# Side-chain swaps in a nanobody against a DUF2283 protein

An arginine on the target's first strand stood out at this site, a positive charge amid tyrosines and acidic side chains. The target was a DUF2283 domain-containing protein from a Chloroflexota bacterium, and the binder was a nanobody. Every structure and outcome here reflects a computed view of the interface, not a laboratory measurement.

Target sequence: MMVRYDREADAAYVYVSGPIPDGGVAYTEDVSVRGYYERGIDYDAEDRILGYEFLNVSRGVDLSDLPHRDELATLFAERGIRVLGGVEGA

Starting nanobody: QVQLVESGGGLVQAGDSLRLACAASGITSSIAIMGWFRQAPGKEREYIARISVSFGSEYYADSVKGRYTISRDNAKNTAYLQMNSLKPEDTANYYCAAFSKGRFVDGSEDLDYWGQGTQVTVSS

This is the structural model for those sequences.
């Protein structure tokens, strides 16, 4: 699993299984928390998870209740992306 | 493959408004973010606004906050930049750019696709 983090756009995208072919995303599920920890799950036409989209990343990222939560937390820690509720004494 | 084409630039006077458009074509379902940059002669490129395709959330640089509004027409795959109360220091080449979630992009660019730019000139 790999992450692209665009600091200027304040956005991160996580690829679960590697590069997504053009047109491979069939739909996105909005799983945003409280309307401002914006996050989404991208699926293929067979309802398999392709990736995760996070916006406003500088506010910290909420990983609660996500599939792959532990892997996402590890990946974001390696990239210096702050995860809410998972960072004691930040 | 995505192509971005900007329009709506021109010569205006200080205090005027302009509306830029960025039309996306090709495999547009992969676009996660559409944004606007500007670059004045001899200056570094400035990221001025972006909009999320999925969520509609907006970002603005402090230099344009309160004067510029970004929006998107999903049916047309087009992003708009409404520029109000224009100042001579807003004179620049304005570029549309897109972040694609369907591609793994290698290199120094923050965004996957770029338009060719549209010139905005604000005379005093």
């Amino acid at each position: 699993m790999m992450v692209r983090y665009d600091r200027e756009a304040d956005a991160a995208y996580v690829y679960v299984s590697g590069p997504i072919p053009d047109g491979g995303v069939a739909y996105t599920e909005d799983v945003s928390v409280r309307g401002y920890y914006e996050r989404g799950i991208d699926y293929d036409a067979e309802d398999r998870i392709l990736g995760y989209e996070f916006l406003n990343v500088s506010r910290g990222v909420d990983l609660s209740d996500l599939p792959h939560r532990d892997e996402l937390a590890t990946l974001f820690a390696e990239r210096g992306i702050r995860v809410l509720g998972g960072v004691e004494g930040a | 493959q995505v192509q971005l084409v900007e329009s709506g630039g021109g010569l205006v006077q200080a205090g005027d408004s302009l509306r830029l458009a960025c039309a996306a074509s090709g495999i547009t379902s992969s676009i996660a973010i559409m944004g606007w940059f500007r670059q004045a002669p001899g200056k570094e490129r400035e990221y001025i606004a972006r909009i999320s395709v999925s969520f509609g959330s907006e970002y603005y640089a402090d230099s344009v906050k309160g004067r510029y509004t970004i929006s998107r027409d999903n049916a047309k795959n087009t992003a708009y930049l409404q520029m109000n109360s224009l100042k001579p220091e807003d004179t620049a080449n304005y570029y549309c750019a897109a972040f694609s979630k369907g591609r793994f992009v290698d290199g120094s660019e923050d965004l996957d696709y770029w338009g060719q730019g549209t010139q905005v000139t604000v005379s005093s």

Numbering runs sequentially along each chain, not by an antibody scheme. The arginine, target R4, faced the binder's CDR3 loop, as did target Y13 and Y15. CDR1 reached target D22, and CDR2 lay near target E38 and L55.

Each mutant was compared with the parent, the best design up to that point. Its swaps were carried forward only if it improved on that parent.

## S30N and F104Y

Binding was evaluated for S30N with F104Y, and the pair was predicted to help. In CDR1, S30 had made no steady contact, whereas N30 grazed target I20, P21, D22 and V25. In CDR3, Y104 kept the phenylalanine's packing against target M2, Y15 and P19 and added G18. Either small extension could have contributed. This mutant became the parent.

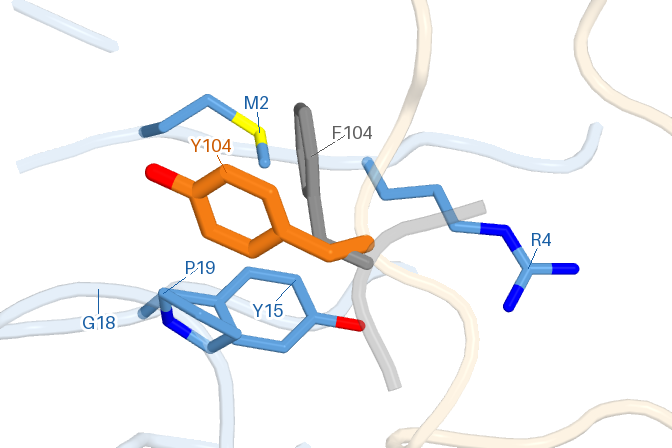
F104Y beside target M2, Y15, G18 and P19, with the old side chain gray, the new one orange and target residues blue. Only one of the repeated predictions is pictured each time, with dashes for its possible hydrogen bonds; a bond that most other predictions lack is treated as absent in the text.

## S29Y and R103Q

Swapping in S29Y and R103Q gave a weaker predicted binder. CDR1's S29 had hydrogen-bonded to target D22 and the backbone of G23, but tyrosine only rested against them. In CDR3, Q103 preserved the backbone hydrogen bond to target Y15. The serine's lost bonds were a plausible cost, though removing the arginine may also have mattered.

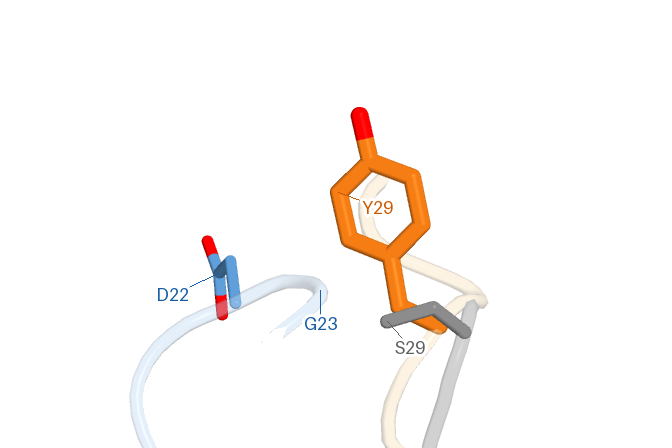
S29Y with target D22 and G23.

## I27Y

Placed in the parent, I27Y seemed unfavorable to modelled binding. At this CDR1 position, both isoleucine and tyrosine packed against target D22. The larger ring found no new partner, and the contacts did not explain the decline.

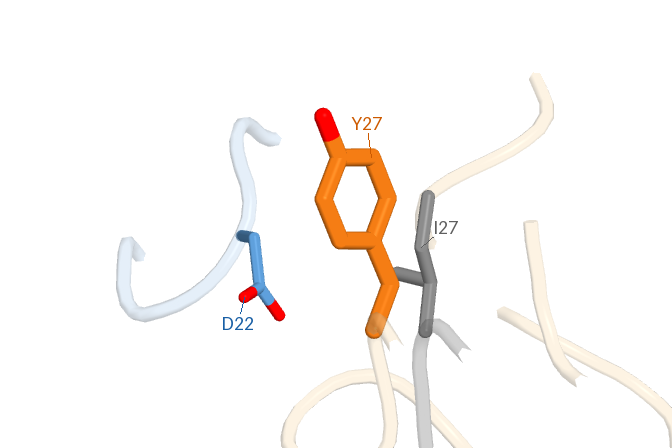
I27Y next to target D22.

## A32M and D110G

Under A32M and D110G, predicted affinity went up. CDR1's A32 had only brushed target E53, while the longer methionine packed against both E53 and Y13. In CDR3, D110 had lacked a steady partner, and G110 lightly touched target R4 and D6. Binder I33 shifted from target L55 to A11, although binder R45 lost a salt bridge to target E8.

Methionine may have filled spare room, and glycine removed a charge that had sat near target E8 in the starting design. Both swaps entered the parent.

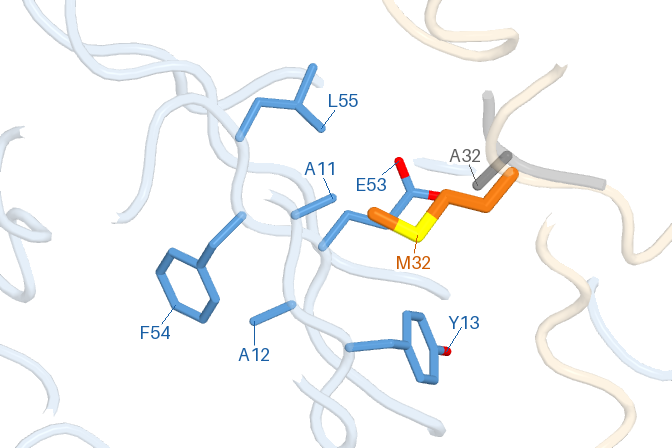
A32M among target A11, Y13, E53 and L55.

## F99A and R103E

Relative to the parent, F99A with R103E appeared to disfavor the modelled complex. The ring of F99 in CDR3 had covered target R4, D6 and Y13, but alanine scarcely reached R4. E103 retained the backbone hydrogen bonds to target R4 and Y15, while binder K101 lost a salt bridge to target E53. The missing ring was a likely cause, but the charge reversal could not be excluded.

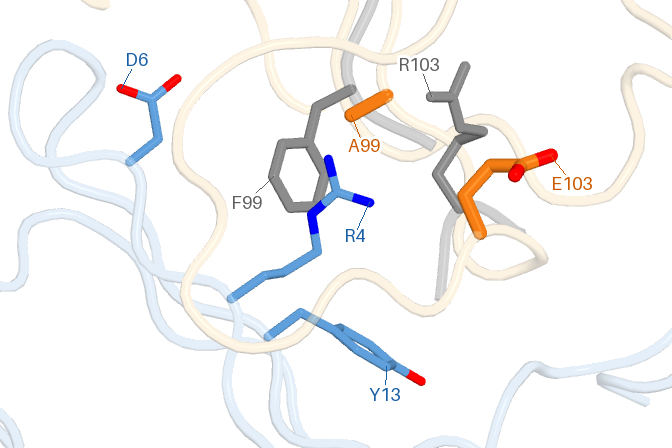
R103E and F99A, with target R4, D6 and Y13.

## S100D

Evaluated alone, S100D helped predicted binding. Serine and aspartate at this CDR3 position made the same backbone hydrogen bond to target R4. The gains came elsewhere: binder N30 bonded to the backbone of target I20, binder R45 regained target E8, and binder L111 packed against target D6. The benefit was therefore probably indirect, perhaps through loop shape. D100 joined the parent.

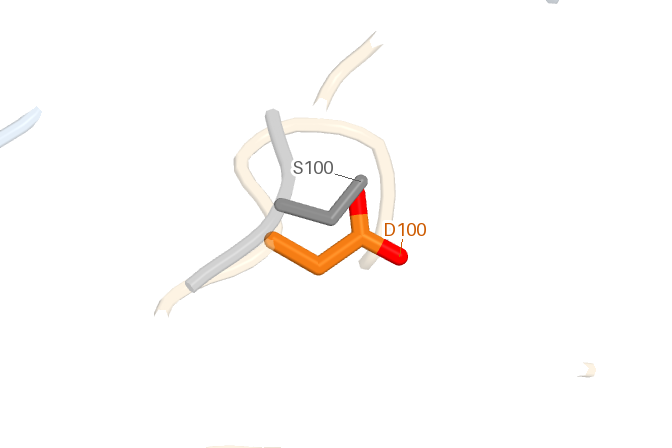
S100D, with no target residue close enough to be drawn.

## S57L and Y104W

With S57L and Y104W swapped in, the nanobody was expected to bind more weakly. CDR2's S57 had hydrogen-bonded to target E38, whereas leucine packed against E38 and L55. W104 touched the same target residues as tyrosine. Trading a hydroxyl for hydrocarbon beside a carboxylate may have been costly, but the swaps were not separated.

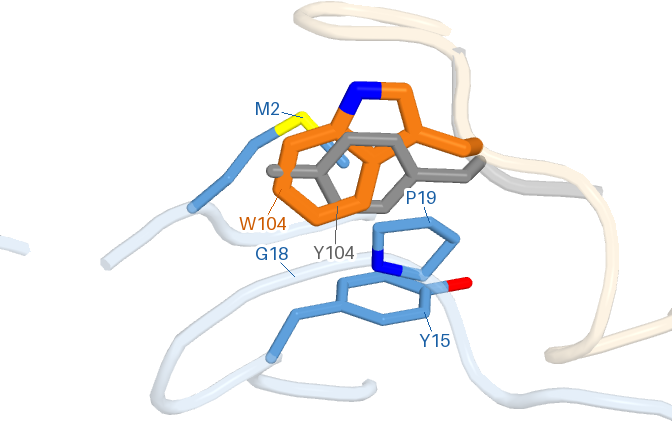
Y104W against target M2, Y15, G18 and P19.

## F99L and Y104W

Together, F99L and Y104W looked unfavorable to predicted binding. Leucine gave up the ring's packing on target D6 and Y13 and only grazed R4, and this time W104 missed target Y15. Binder D106 also lost a salt bridge to target R79, and binder S108 a hydrogen bond to target R4. Hydrophobicity alone did not seem enough to hold CDR3's contacts.

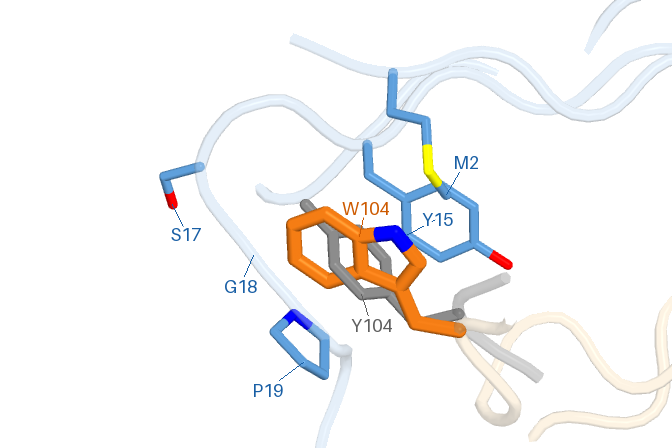
Y104W with target M2, Y15, S17, G18 and P19.

## I33W and S57K

Under I33W and S57K, computed affinity fell sharply. In CDR1, tryptophan kept the isoleucine's contact with target A11 and added L55. K57 replaced the hydrogen bond to target E38 with a salt bridge. However, binder N30 lost its bond to target I20, and framework Y47 left target A9. Bulkier side chains may have unsettled the wider interface despite attractive local contacts.

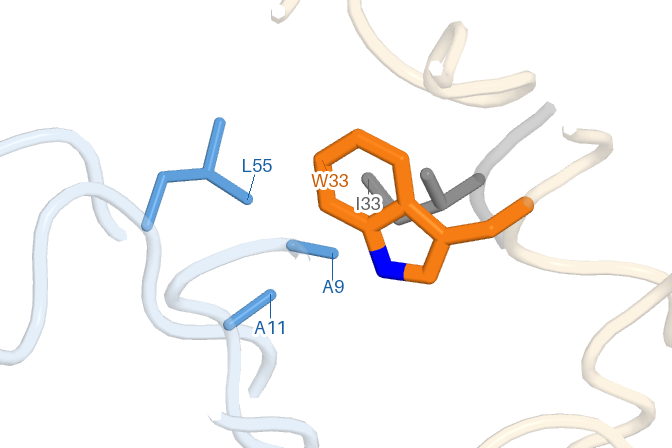
I33W near target A9, A11 and L55.

## M32Y and Y104V

Relative to the parent, M32Y with Y104V left predicted complex formation about the same. Y32 kept the methionine's partners, added target A11, A12 and L55, and hydrogen-bonded to the backbone of target A12 and F54. V104 retained only target P19, and binder D106 lost target M2 and R79. A gain in CDR1 may have offset a loss in CDR3. Neither swap was kept.

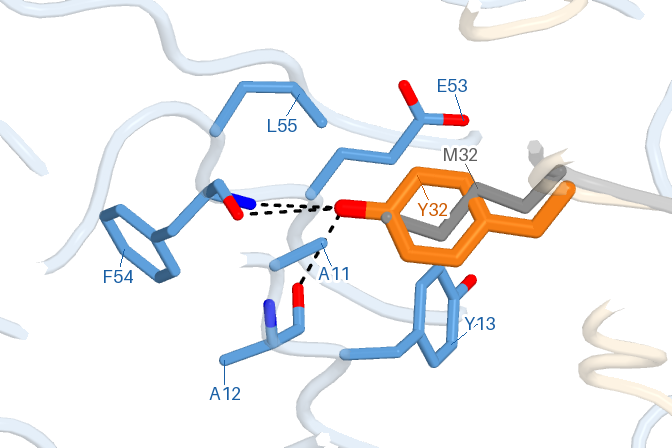
M32Y among target A11, A12, Y13, E53, F54 and L55.

## I27R and V105E

When binding was computed for I27R with V105E, the pair neither helped nor hurt. R27 packed against target D22 as isoleucine had, and E105 in CDR3, like valine, only skimmed target M2 and R4. Each new charge lay near an opposite one, yet neither formed a salt bridge. The parent stood.

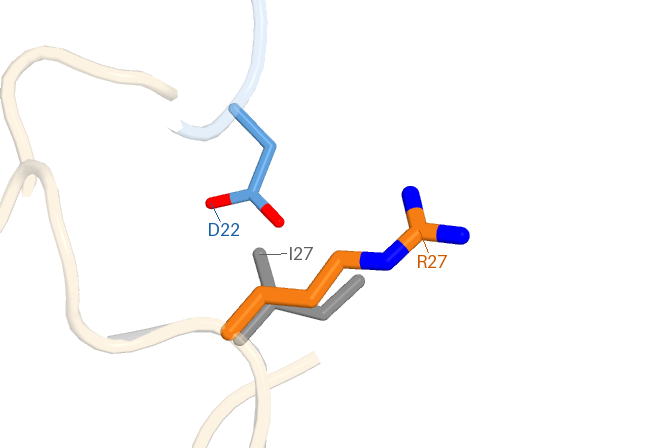
I27R beside target D22.

## F99A and G102D

Swapping in F99A and G102D produced a much weaker predicted binder. A99 held none of the ring's contacts with target R4, D6 and Y13. CDR3's G102 had brushed target Y15 and I20, but aspartate brought a negative charge close to target D22. Binder N30, I33 and D106 also lost contacts. Repulsion plausibly compounded the lost packing.

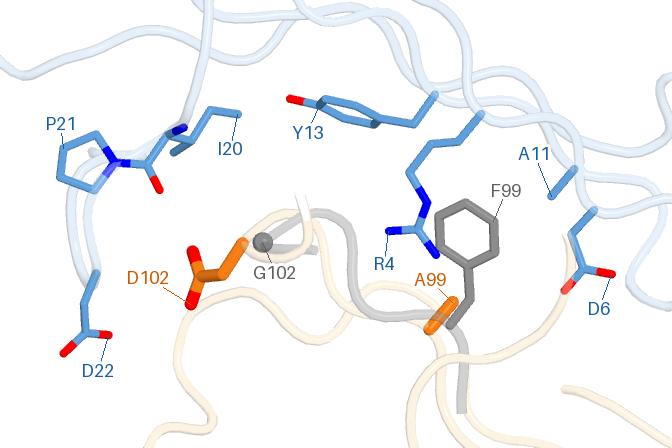
G102D and F99A, with target R4, D6, Y13, I20 and D22.

## K101M and R103Q

In the parent, K101M with R103Q seemed detrimental to modelled binding. CDR3's K101 had lain against target Y13 and formed salt bridges with target D42 and E53. Methionine preserved that packing and the backbone bond to target Y15, but could form no salt bridge. Q103 kept its backbone bonds and removed a like charge near target R4. This pointed toward the lysine's charge, without isolating it.

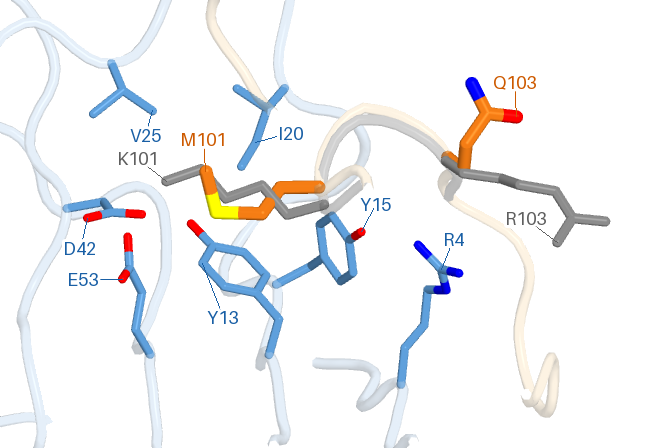
K101M and R103Q, with target R4, Y13, Y15, D42 and E53.

## M32A and L111Y

Under M32A and L111Y, expected affinity went down. A32 lost target Y13 and only grazed E53, while binder I33 left target A11. In CDR3, Y111 extended the leucine's packing from target D6 to E8 and A9 and added a backbone hydrogen bond to D6. The decline despite those additions suggested that position 32 benefited from a large side chain.

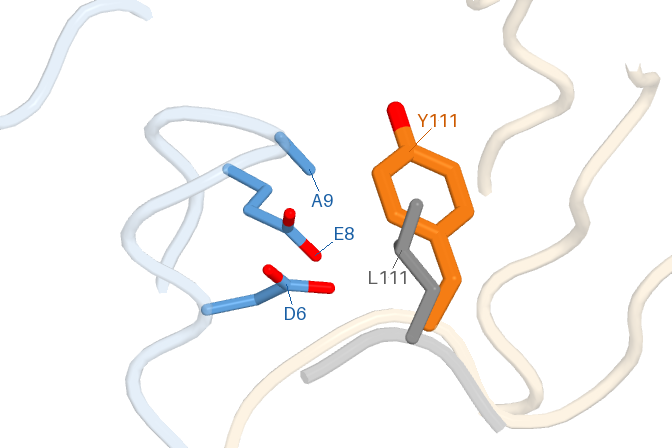
L111Y with target D6, E8 and A9.

## Y104D and S108G

Compared with the parent, Y104D with S108G was predicted to disfavor complex formation. D104 kept target P19 but lost M2, Y15 and G18, a largely nonpolar patch ill suited to a carboxylate. Glycine removed the hydrogen bond from CDR3's S108 to target R4. Either loss could have been responsible.

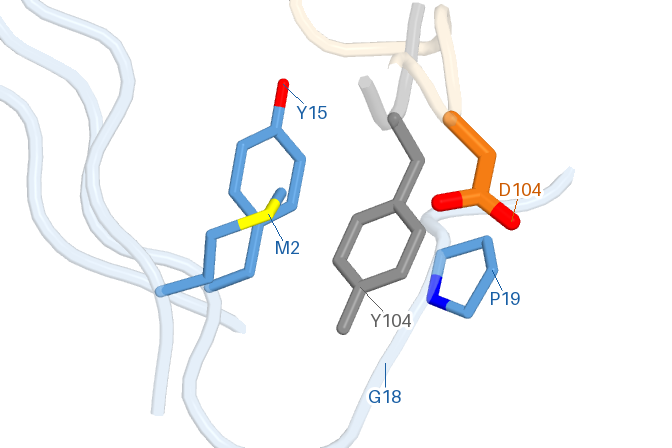
Y104D near target M2, Y15, G18 and P19.

## N30D

Assessed by itself, N30D hurt predicted binding. N30 had packed against target I20 and hydrogen-bonded to the backbone of I20 and P21, whereas aspartate only skimmed that loop. Binder I27 and S29 also lost their hold on target D22. Asparagine can donate hydrogen bonds to backbone carbonyls and a carboxylate cannot, which probably explained the difference, perhaps along with repulsion from target D22.

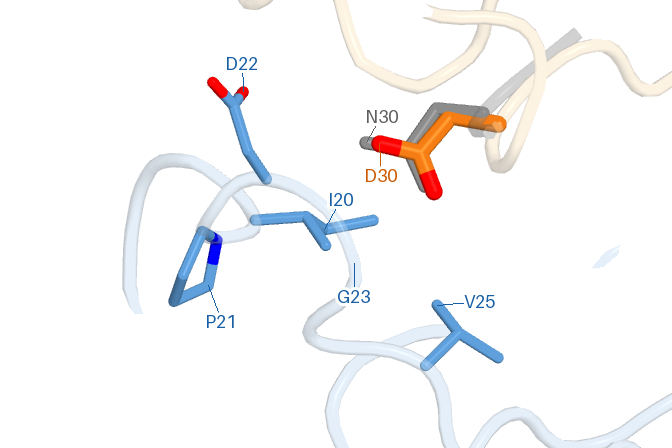
N30D beside target I20, P21, D22, G23 and V25.

## F99I and Y104F

Once F99I and Y104F were swapped in, the modelled binder ended up weaker. Isoleucine packed only against target D6, abandoning R4 and Y13, while F104 kept the tyrosine's partners. Binder S54, S108 and L111 lost contacts too. The direct losses implicated position 99, where a flat ring may have suited the arginine and tyrosine opposite.

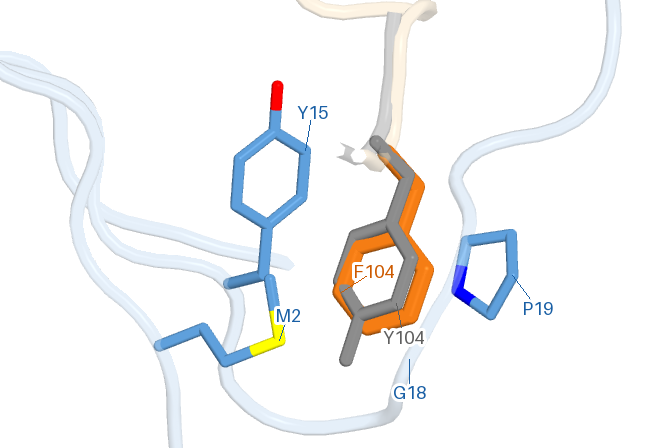
Y104F against target M2, Y15, G18 and P19.

## G110T and D112N

Introduced together, G110T and D112N appeared unfavorable to computed binding. T110, like glycine, made only glancing contact around target D6. N112 reduced a CDR3 salt bridge with target R4 to a hydrogen bond, and several CDR1 contacts disappeared. The lost charge pairing or a stiffer loop could have accounted for the result.

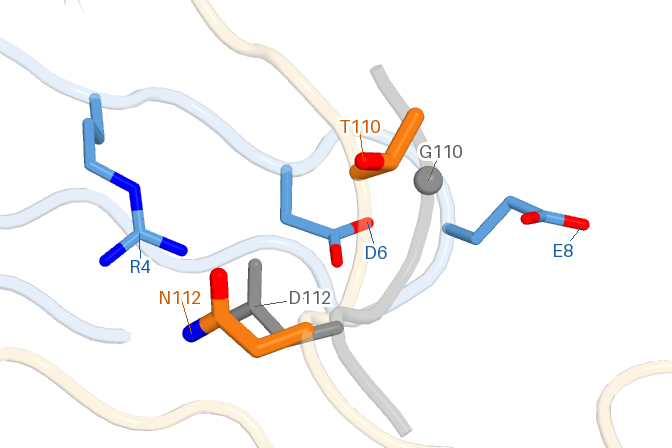
G110T and D112N, with target R4, D6 and E8.

## K101D

Under K101D, predicted affinity dropped steeply. Lysine had paired with target D42 and E53 and packed against Y13, but the aspartate mutant could not be placed on the target with confidence. A short acidic side chain would have faced those carboxylates, so repulsion was a reasonable inference.

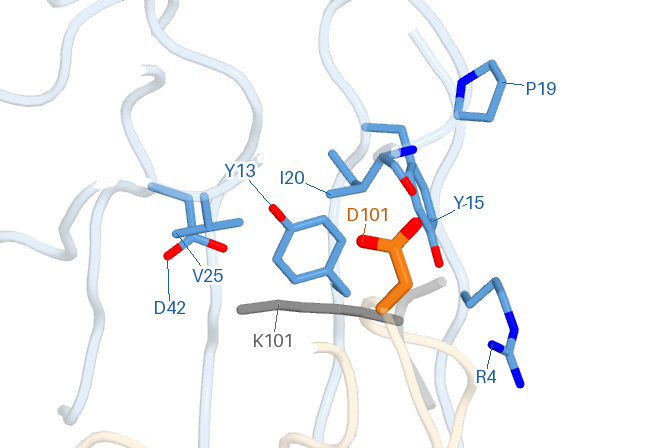
The K101D mutant laid onto the parent's pose, with target Y13, Y15 and D42.

## The resulting design

The best design carried S30N, A32M, S100D, F104Y and D110G. It was predicted to bind far better than the starting nanobody, with a confidently modelled interface.

Final nanobody: QVQLVESGGGLVQAGDSLRLACAASGITSNIMIMGWFRQAPGKEREYIARISVSFGSEYYADSVKGRYTISRDNAKNTAYLQMNSLKPEDTANYYCAAFDKGRYVDGSEGLDYWGQGTQVTVSS

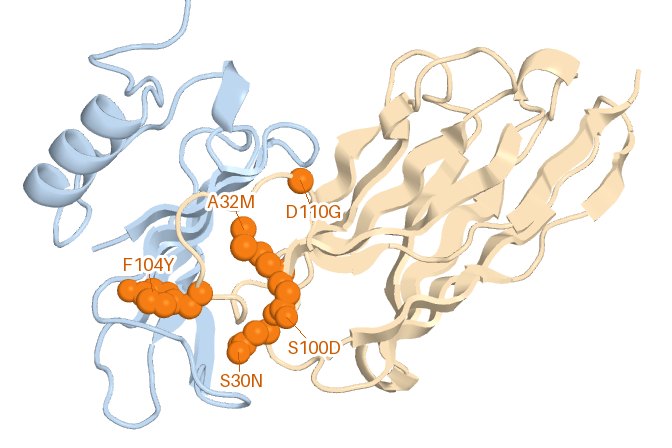
The whole final complex, with the target pale blue, the binder pale orange and side chains that differ from the start as orange spheres.

## What the target wanted from a binder

The predictions favored a CDR3 with lysine at 101, reaching across target Y13 to D42 and E53, and phenylalanine at 99, covering target R4, D6 and Y13. Every mutant with a smaller residue at 99 fared worse, though each carried another swap. Aspartate at 100 helped, apparently indirectly. With less certainty, the predictions favored tyrosine at 104 against target M2, Y15 and P19, glycine at 110, and S108 and D112 as polar partners for target R4.

In CDR1, they favored hydrogen-bond donors, S29 and N30, for the target loop from I20 to G23, and a large side chain at 32 against target Y13 and E53. In CDR2, no mutant replacing S57 beside target E38 improved on its parent.

The clearest things to avoid were aspartate at binder positions 101 and 30, and tyrosine at 27. Aspartate at 102 and tryptophan at 33 were also suspect, though seen only in pairs. Extra local contacts were no guarantee of better predicted binding, especially when established ones were lost elsewhere.